# Shaping a minibinder for alpha-acetolactate decarboxylase

The target is alpha-acetolactate decarboxylase from Dothideales, possibly a single domain of the protein.

Target sequence: MVSKIPNDIFQFSTASALMAGLAHNGPSCGQLPGYGSHGIGTFGSMNGELLFLDGKPWQMLPSGKVQPADPETSLPFVQVTKFSPEYEVDAPELKKRGLLEMFEKAGPHAGGKNSFVPFVVKGTFKSLYLRIAGPQQHPDQDLAEVAANARKWRLENVKGTMFGIVSPEWMQGVSIGGVHCHFMTEPEQGKDAEGGHVLDFETGDEAELQWAVTGRYHLGFPRDDEWEKLDLTADIAGLNKAEG

Starting binder sequence: MKKSKPAPKDPELRKKYFLEGMKKAKEFLEEIAKKKGLKKIKYNLELLAELARINVETFGNVEKFKEAFEKEIKQ

Here is the predicted structure of the unmutated complex.
Amino acid sequence: MVSKIPNDIFQFSTASALMAGLAHNGPSCGQLPGYGSHGIGTFGSMNGELLFLDGKPWQMLPSGKVQPADPETSLPFVQVTKFSPEYEVDAPELKKRGLLEMFEKAGPHAGGKNSFVPFVVKGTFKSLYLRIAGPQQHPDQDLAEVAANARKWRLENVKGTMFGIVSPEWMQGVSIGGVHCHFMTEPEQGKDAEGGHVLDFETGDEAELQWAVTGRYHLGFPRDDEWEKLDLTADIAGLNKAEG
Amino acid sequence: MKKSKPAPKDPELRKKYFLEGMKKAKEFLEEIAKKKGLKKIKYNLELLAELARINVETFGNVEKFKEAFEKEIKQ
């Protein structure tokens, strides 16, 4: 396998396909190191969320607990990169909205609204608002219902690591537009790690932000009967009619 | 369409000037804090990023950076 170009993003499947029911098959966690070092995704049957850090995949379970991911477990939706930070700054009191505003102000040189920005925030966090959906209780359960009933909770005054990708808003559906990031606490002796999908956050006094900017995005798709049966076509007729 | 701002064509120079600009902005703010007897000047990453972008667009020119910096800290 030829090494991936640093900061290129590889994604398997689409967010829309996952929500339409393709929630079972995909690359295994054992395959992730061949694509990069950092990533985020969803486990089969929505049984937790993936956080891939420094070559090690973590499964963030619906209970809120974090464990090393089983190499054979599938990821029906996953984004991964060989993260090689190009910029870094101390980032105390950084909020999710502030992250987006900073990338907008950086302009095309180190950010921009139409660019893809993999990033890591590591250190202390005053607060995190976390979510974990799932698991899907049976194959017929509506995945929108699973997501809507997600467990949500707050952590305060913790130390840990966040990895995410900022994507342009027009990527919504293919990926997740805006900030998509996952977080886990640093394991401490006598305490289990916690983590999940990040809805909101504020860093503490000792936090560092690292990021890179890329324009290269690689998509892999399923090649099976379930994929071929989906209707993922946008409403082209409605769009054409509105344009005249 | 608005005209694009000037910038080095070499991506590595754009990265270099952006990082340099972040550092310059922090240093200038810390100098102002010391001169005014303040323990810390309030700033945020948006301000630093904007000044860093300007450092790229002025090719690292110190006098143009200082002009932009003074304009931004006034409000």

The target site comprises a strand (E86 to D90), a loop (A91 to L94), a helix bearing G98, E101, M102, K105 and A106, and another loop (G107 to A110), together with W211 from a separate strand. The 75-residue binder meets it with two helices. Below, residues numbered above 75 belong to the target and the rest to the binder.

All structures and outcomes here are computed, and none has been tested experimentally. Each candidate is made from the parent, the best design so far, and compared with it.

## Helix contacts with Y87, E101 and H109

Candidate 1 combines L19G, E46M and E50L. In the parent, L19 rests on Y87, E46 lies against the like-charged E101, and E50 forms a salt bridge with K105. If these substitutions are made, binding is likely to be far poorer. No reliable complex emerges, perhaps because glycine loosens the first helix while leucine removes a charge pair.

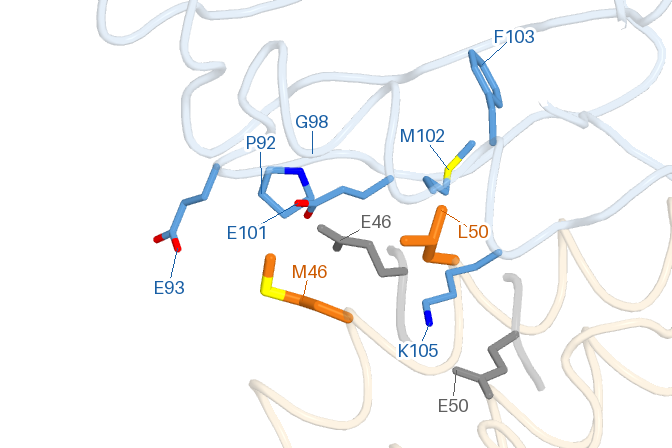
E46M and E50L are overlaid on the parent's pose near E101, M102 and K105, with old side chains gray, new ones orange and target residues blue. Dashes in these pictures mark polar contacts in a single prediction; a bond that most other predictions lack is treated as absent in the text.

Candidate 2 carries E46D beside E101, with V56S and E57F, where valine touches H109 and glutamate hydrogen-bonds to it. The direction of predicted binding is steeply downward. The binder cannot be placed with confidence, possibly because two contacts with H109 are disturbed together.

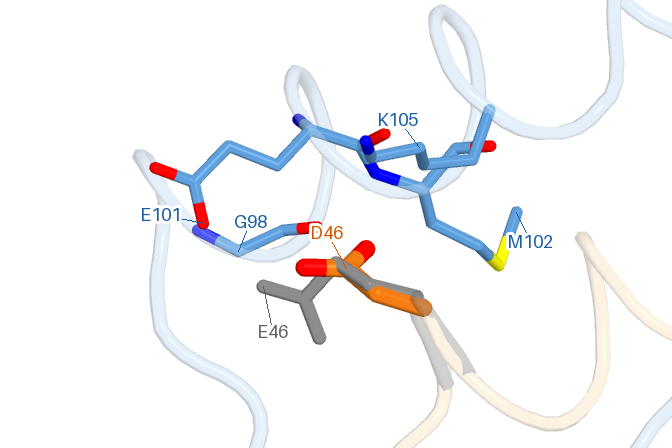
E46D is overlaid on the parent's pose near E101, M102 and K105.

Candidate 3 makes only L19K, replacing the leucine on Y87. In this variant, interaction with the target is predicted to be favoured, and it becomes the parent. K19 still touches Y87 and adds a hydrogen bond to the E86 backbone, while K15 gains a salt bridge with E86. Lysine probably suits this strand because its hydrocarbon stem can lie against a ring while its amine reaches a carbonyl.

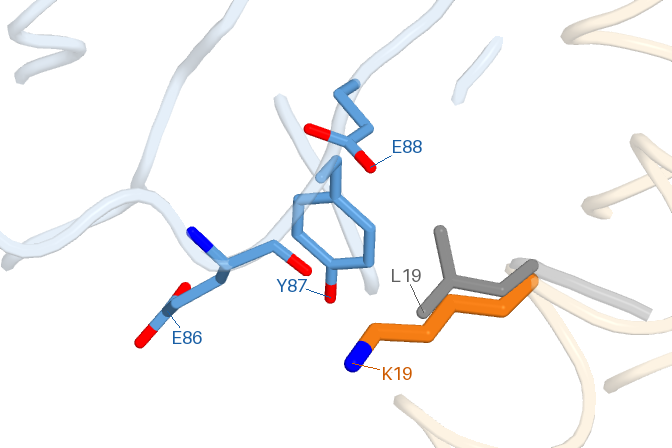
L19K is shown with E86, Y87 and E88.

## Packing between the target's strand and helix

Candidate 4 brings together F18Y, K26Y and E50M. F18 sits among Y87, A106, A110 and W211, K26 grazes D90, and E50 pairs with K105. Relative to the parent, the modelled association is greatly weakened. No dependable pose results; a hydroxyl in a largely nonpolar pocket or the missing salt bridge could be responsible.

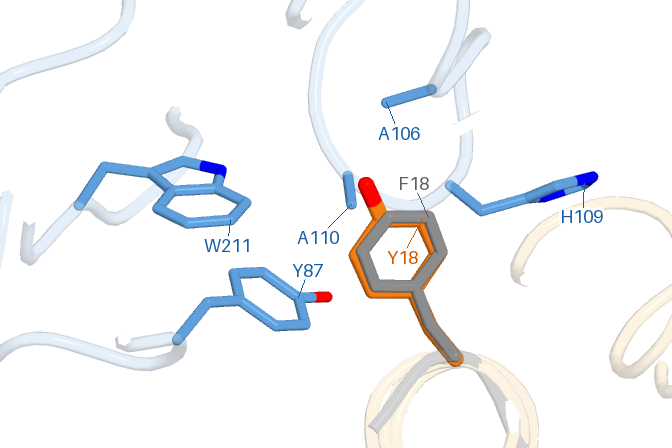
F18Y is overlaid on the parent's pose among Y87, A106, A110 and W211.

Candidate 5 contains K26F near D90, E46R beside E101, and L45I, where leucine contacts V89, A91 and M102. With these changes, binding is likely to be much poorer. F26 finds no lasting partner, I45 loses A91, and R46 lies against E101 and K105. Isoleucine's branching near the backbone may fit poorly, although its effect is not isolated.

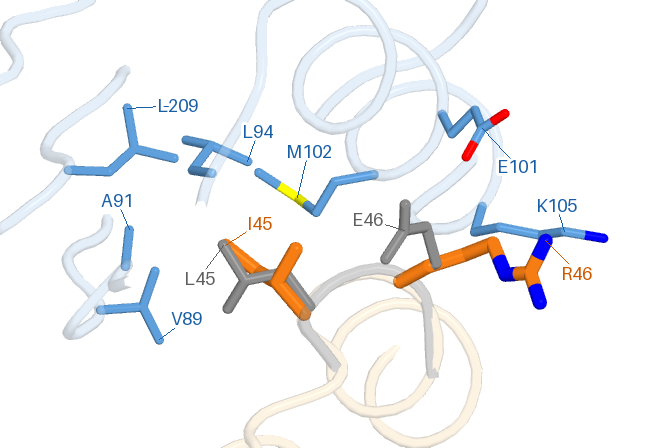
L45I and E46R are shown with V89, A91, E101, M102 and K105.

Candidate 6 introduces R14M, F18L and Y43I. R14 leans on H109, F18 occupies its pocket, and the loop residue Y43 has no stable contact. Predicted binding drops sharply. The placement is uncertain, and one plausible cause is that leucine underfills the space of the phenyl ring.

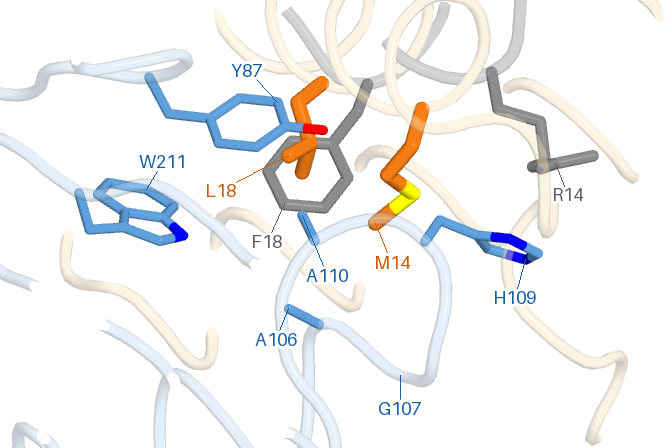
F18L and R14M are overlaid on the parent's pose near Y87, H109 and W211.

Candidate 7 has K15I, E46M and E57Q. K15 touches Y87 and pairs with E86, E46 adjoins E101, and E57 brushes H109. Interaction is expected to be strongly disfavoured. There is no trustworthy pose, and removal of the charge facing E86 may contribute.

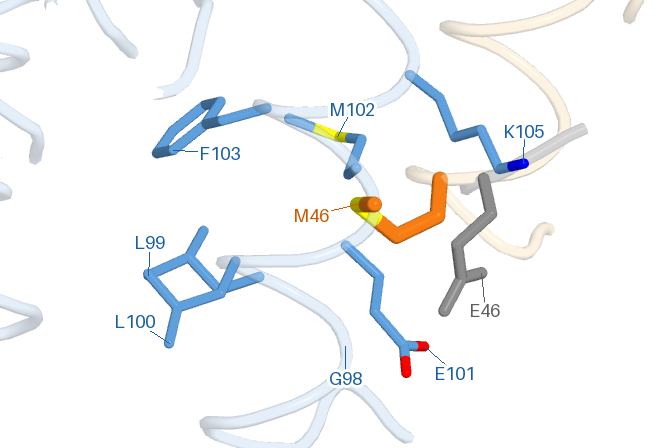
E46M is overlaid on the parent's pose near G98, E101 and K105.

## The P92 loop and the neighbouring helix

Candidate 8 combines K19M, Y43F and L48I. Of the old residues, only K19 has steady partners, E86 and Y87. Compared with the parent, the computed association is essentially unaltered, so the substitutions are not kept. M19 gives up the hydrogen bond but touches Y87 and E88, and F43 reaches P92. Elsewhere, M22 meets W211 and the contacts around H109 rearrange. The added packing may offset the lost bond.

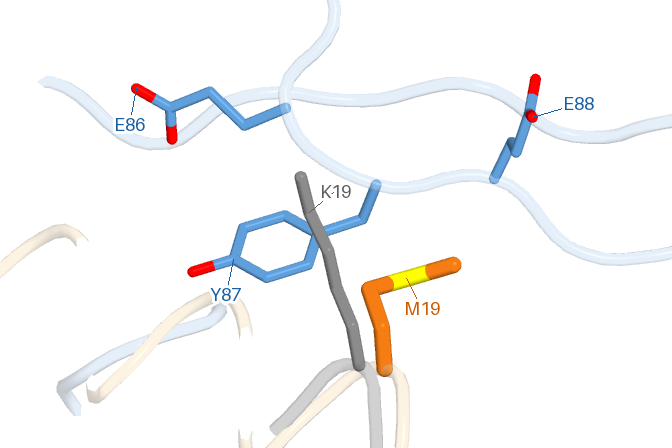
K19M is shown with E86, Y87 and E88.

Candidate 9 makes L45Y alone, at the leucine touching V89, A91 and M102. If this substitution is made, binding is likely to be comparable, and the parent stays. Tyrosine exchanges V89 for L94 and hydrogen-bonds to the P92 backbone, while E50 loses its packing against K105. Gains and losses appear to balance.

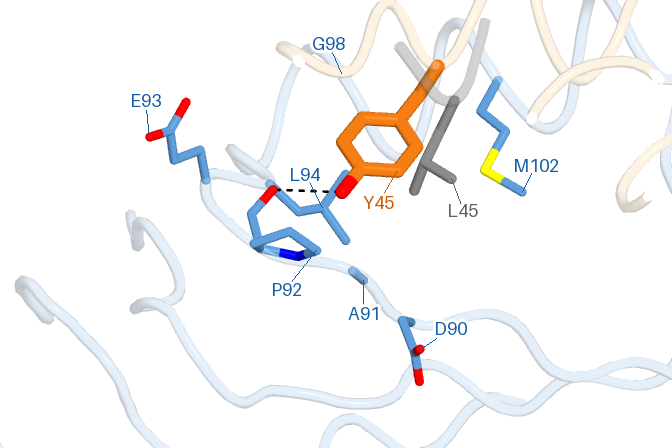
L45Y is shown with A91, P92, L94 and M102.

Candidate 10 carries R14S, F18M and L45F, changing residues that contact H109, the Y87 pocket and the M102 patch, respectively. Predicted binding moves far downward. No convincing complex forms, perhaps because serine has little reach and methionine lacks the flat ring of F18.

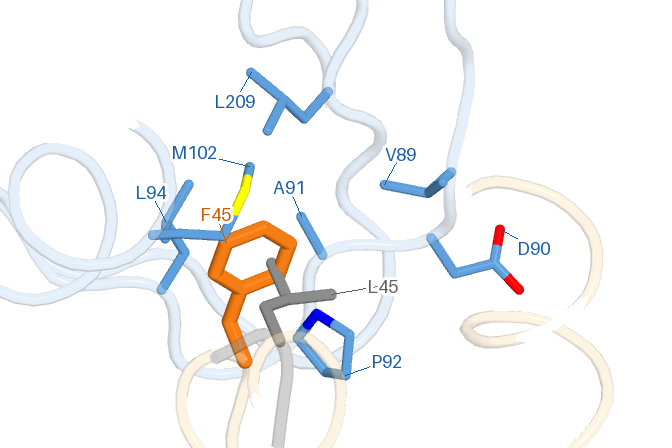
L45F is shown with V89, A91, L94 and M102.

Candidate 11 isolates E46M, removing the negative charge beside E101. In this variant, interaction is predicted to be disfavoured. M46 lies against E101 and K105, and R53 gains contact with G107. These contacts do not explain the decline, but removing an apparent repulsion is evidently no guarantee of improvement.

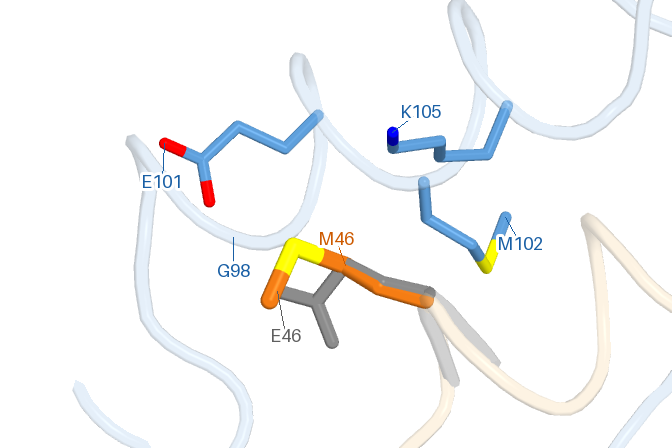
E46M is shown with G98, E101, M102 and K105.

Candidate 12 enlarges side chains through F18W, E46Y and A49M. F18 fills its pocket, E46 touches E101, and A49 nestles against M102, K105 and A106. Relative to the parent, the modelled association is much weaker. W18 keeps the pocket contacts, Y46 adds G98 and M102, and M49 extends to V89 and W211. However, K19 no longer rests on Y87, nor E50 on K105, suggesting that the added bulk displaces neighbouring contacts.

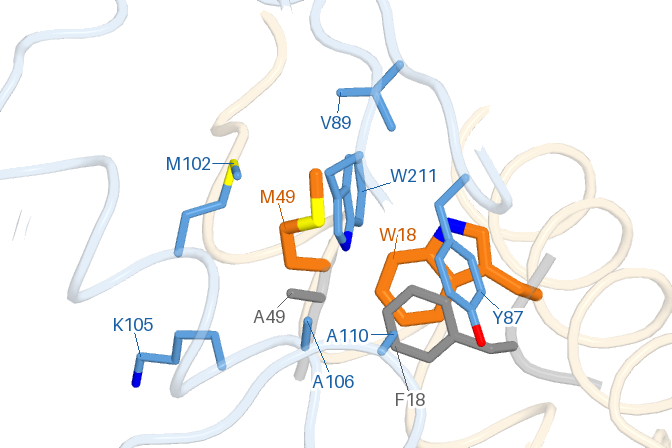
F18W and A49M are shown with Y87, V89, M102, A106 and W211.

Candidate 13 contains K15L, M22L and A49D. K15 pairs with E86, M22 touches V89, and A49 faces the target helix. With these substitutions, binding is likely to be far poorer. The binder has no reliable placement. Burying aspartate against M102 and A106 would probably be costly, as might losing the E86 salt bridge.

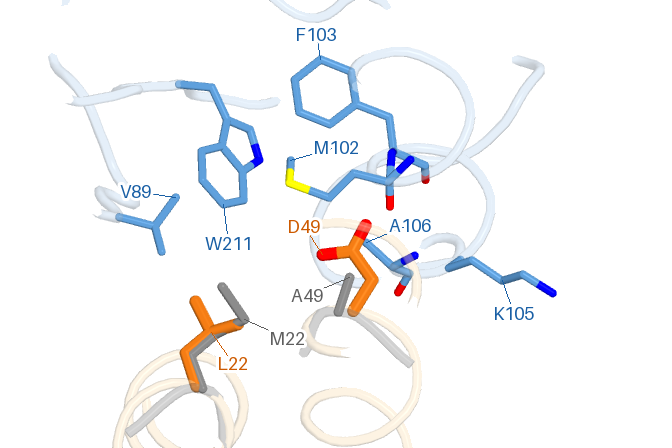
A49D and M22L are overlaid on the parent's pose near V89, M102, A106 and W211.

Candidate 14 introduces Y43K, E46H and E50S. Y43 lacks a steady partner, while the glutamates contact E101 and K105. Predicted binding falls steeply. K43 skims D90, H46 meets E101 and K105, and S50 hardly reaches K105. K15 also loses its salt bridge and K19 its hold on the strand, so the disturbance seems to spread to the first helix.

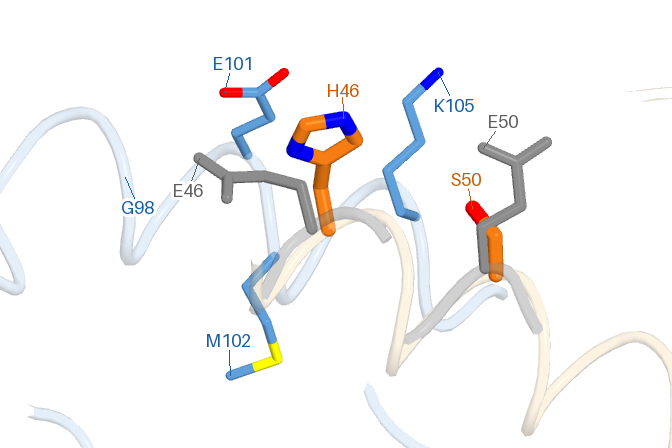
E46H and E50S are shown with E101, M102 and K105.

## The flanking loops and the rim at E101

Candidate 15 combines R14Y, K19R and L45Y. R14 touches H109, K19 engages E86 and Y87, and L45 contacts V89, A91 and M102. Interaction is predicted to be favoured, and this variant becomes the parent.

Y14 lies along G107, P108 and H109 and hydrogen-bonds to the A106 backbone. R19 preserves lysine's contacts, and Y45 again bonds to the P92 backbone. P11 and K15 now reach H109, which V56 leaves, and E46 pairs with K105. Since L45Y alone makes little difference, the gain probably involves Y14, R19 or their combination with Y45.

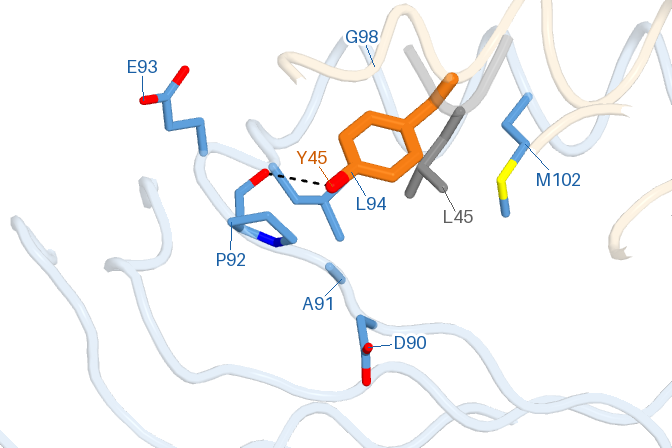
L45Y is shown with A91, P92, L94 and M102.

Candidate 16 makes only K42V, at a loop lysine that just reaches E93. Relative to the parent, the computed association is greatly weakened. No dependable pose remains, which so faint a contact does not explain. Valine may change the loop's shape, or the charge may matter near this acidic surface.

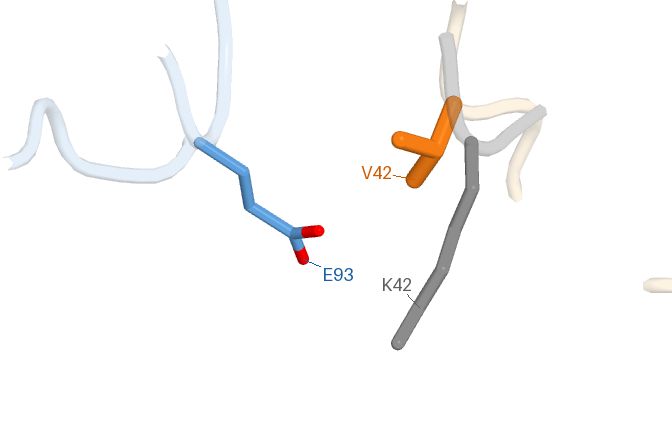
K42V is overlaid on the parent's pose beside E93.

Candidate 17 carries Y14N, Y43R and Y45F. Y14 and Y45 bond to the target backbone, and Y43 now rests on P92. If all three are replaced, binding is likely to be far poorer. N14 retains only H109, R43 has no stable partner, and F45 packs broadly but cannot make the hydrogen bond. The recently gained contacts of P11, K15 and E46 also disappear. A looser grip on both target loops is a reasonable explanation.

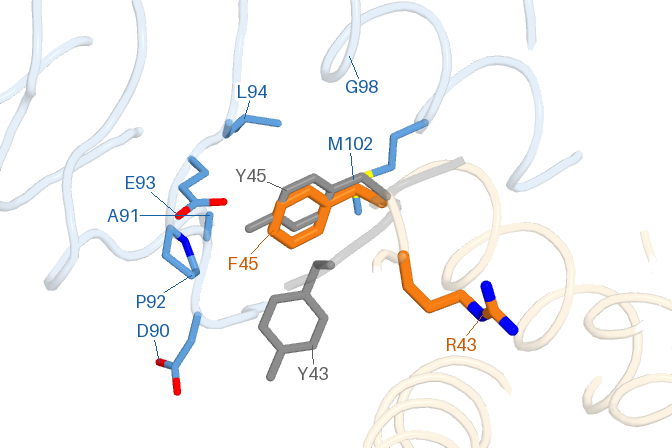
Y45F and Y43R are shown with D90, A91, P92, L94 and M102.

Candidate 18 has K26L, I41P and E46W. K26 forms a salt bridge with D90, I41 has no steady contact, and E46 pairs with K105 while lying close to E101. The direction of predicted binding is upward, and all three substitutions are kept. W46 lies against E101 and K105, L26 brushes V89, and P41 has no lasting partner. M22 gains Y87 and W211, while Y43 leaves P92. Broad packing by tryptophan, a stiffer loop or the resettled M22 may outweigh the lost salt bridges, but their effects cannot be separated.

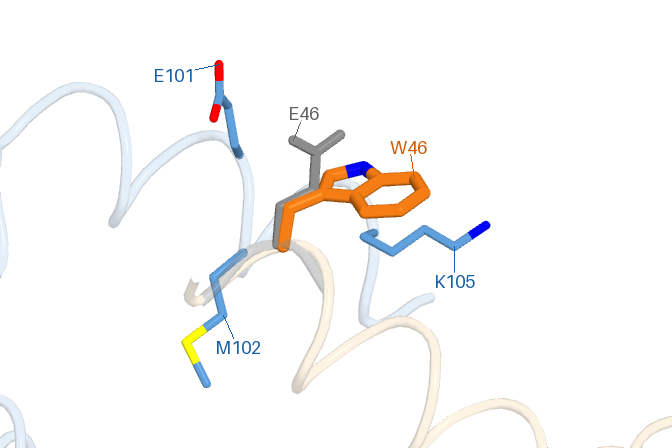
E46W is shown with E101, M102 and K105.

## The whole interface

Candidate 18 is the best design, with predicted binding far better than that of the starting binder. It carries R14Y, L19R (by way of lysine), K26L, I41P, L45Y and E46W.

Final binder sequence: MKKSKPAPKDPELYKKYFREGMKKALEFLEEIAKKKGLKKPKYNYWLLAELARINVETFGNVEKFKEAFEKEIKQ

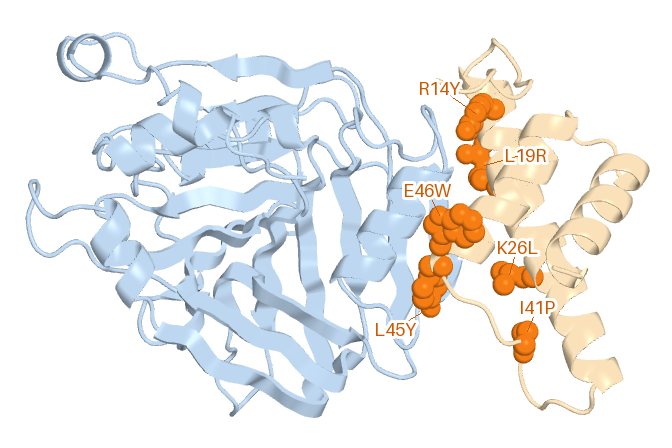
The final complex shows the target in pale blue and the binder in pale orange, with side chains that differ from the start as orange spheres.

On the binder's first helix, the predictions favour long, positive side chains at 15 and 19 against E86 and Y87, and tyrosine at 14 along the H109 loop. F18 and M22 provide nonpolar packing around Y87. Every candidate that replaces F18 fares far worse, although none changes it alone.

On the second helix, the favoured combination is tyrosine at 45 reaching the P92 backbone, tryptophan at 46 across E101 and K105, and a small alanine at 49, with E50 and R53 retained beside K105. The support for Y14, Y45 and W46 comes from combined substitutions, and Y45 alone is neutral.

The clearest changes to avoid are K42V and E46M, each unfavourable by itself. With less certainty, the predictions also discourage bulk or negative charge at 49 and removal of the charges at 15 and 50. Overall, they favour aromatic packing and hydrogen bonds to the target backbone around an undisturbed F18 and A49.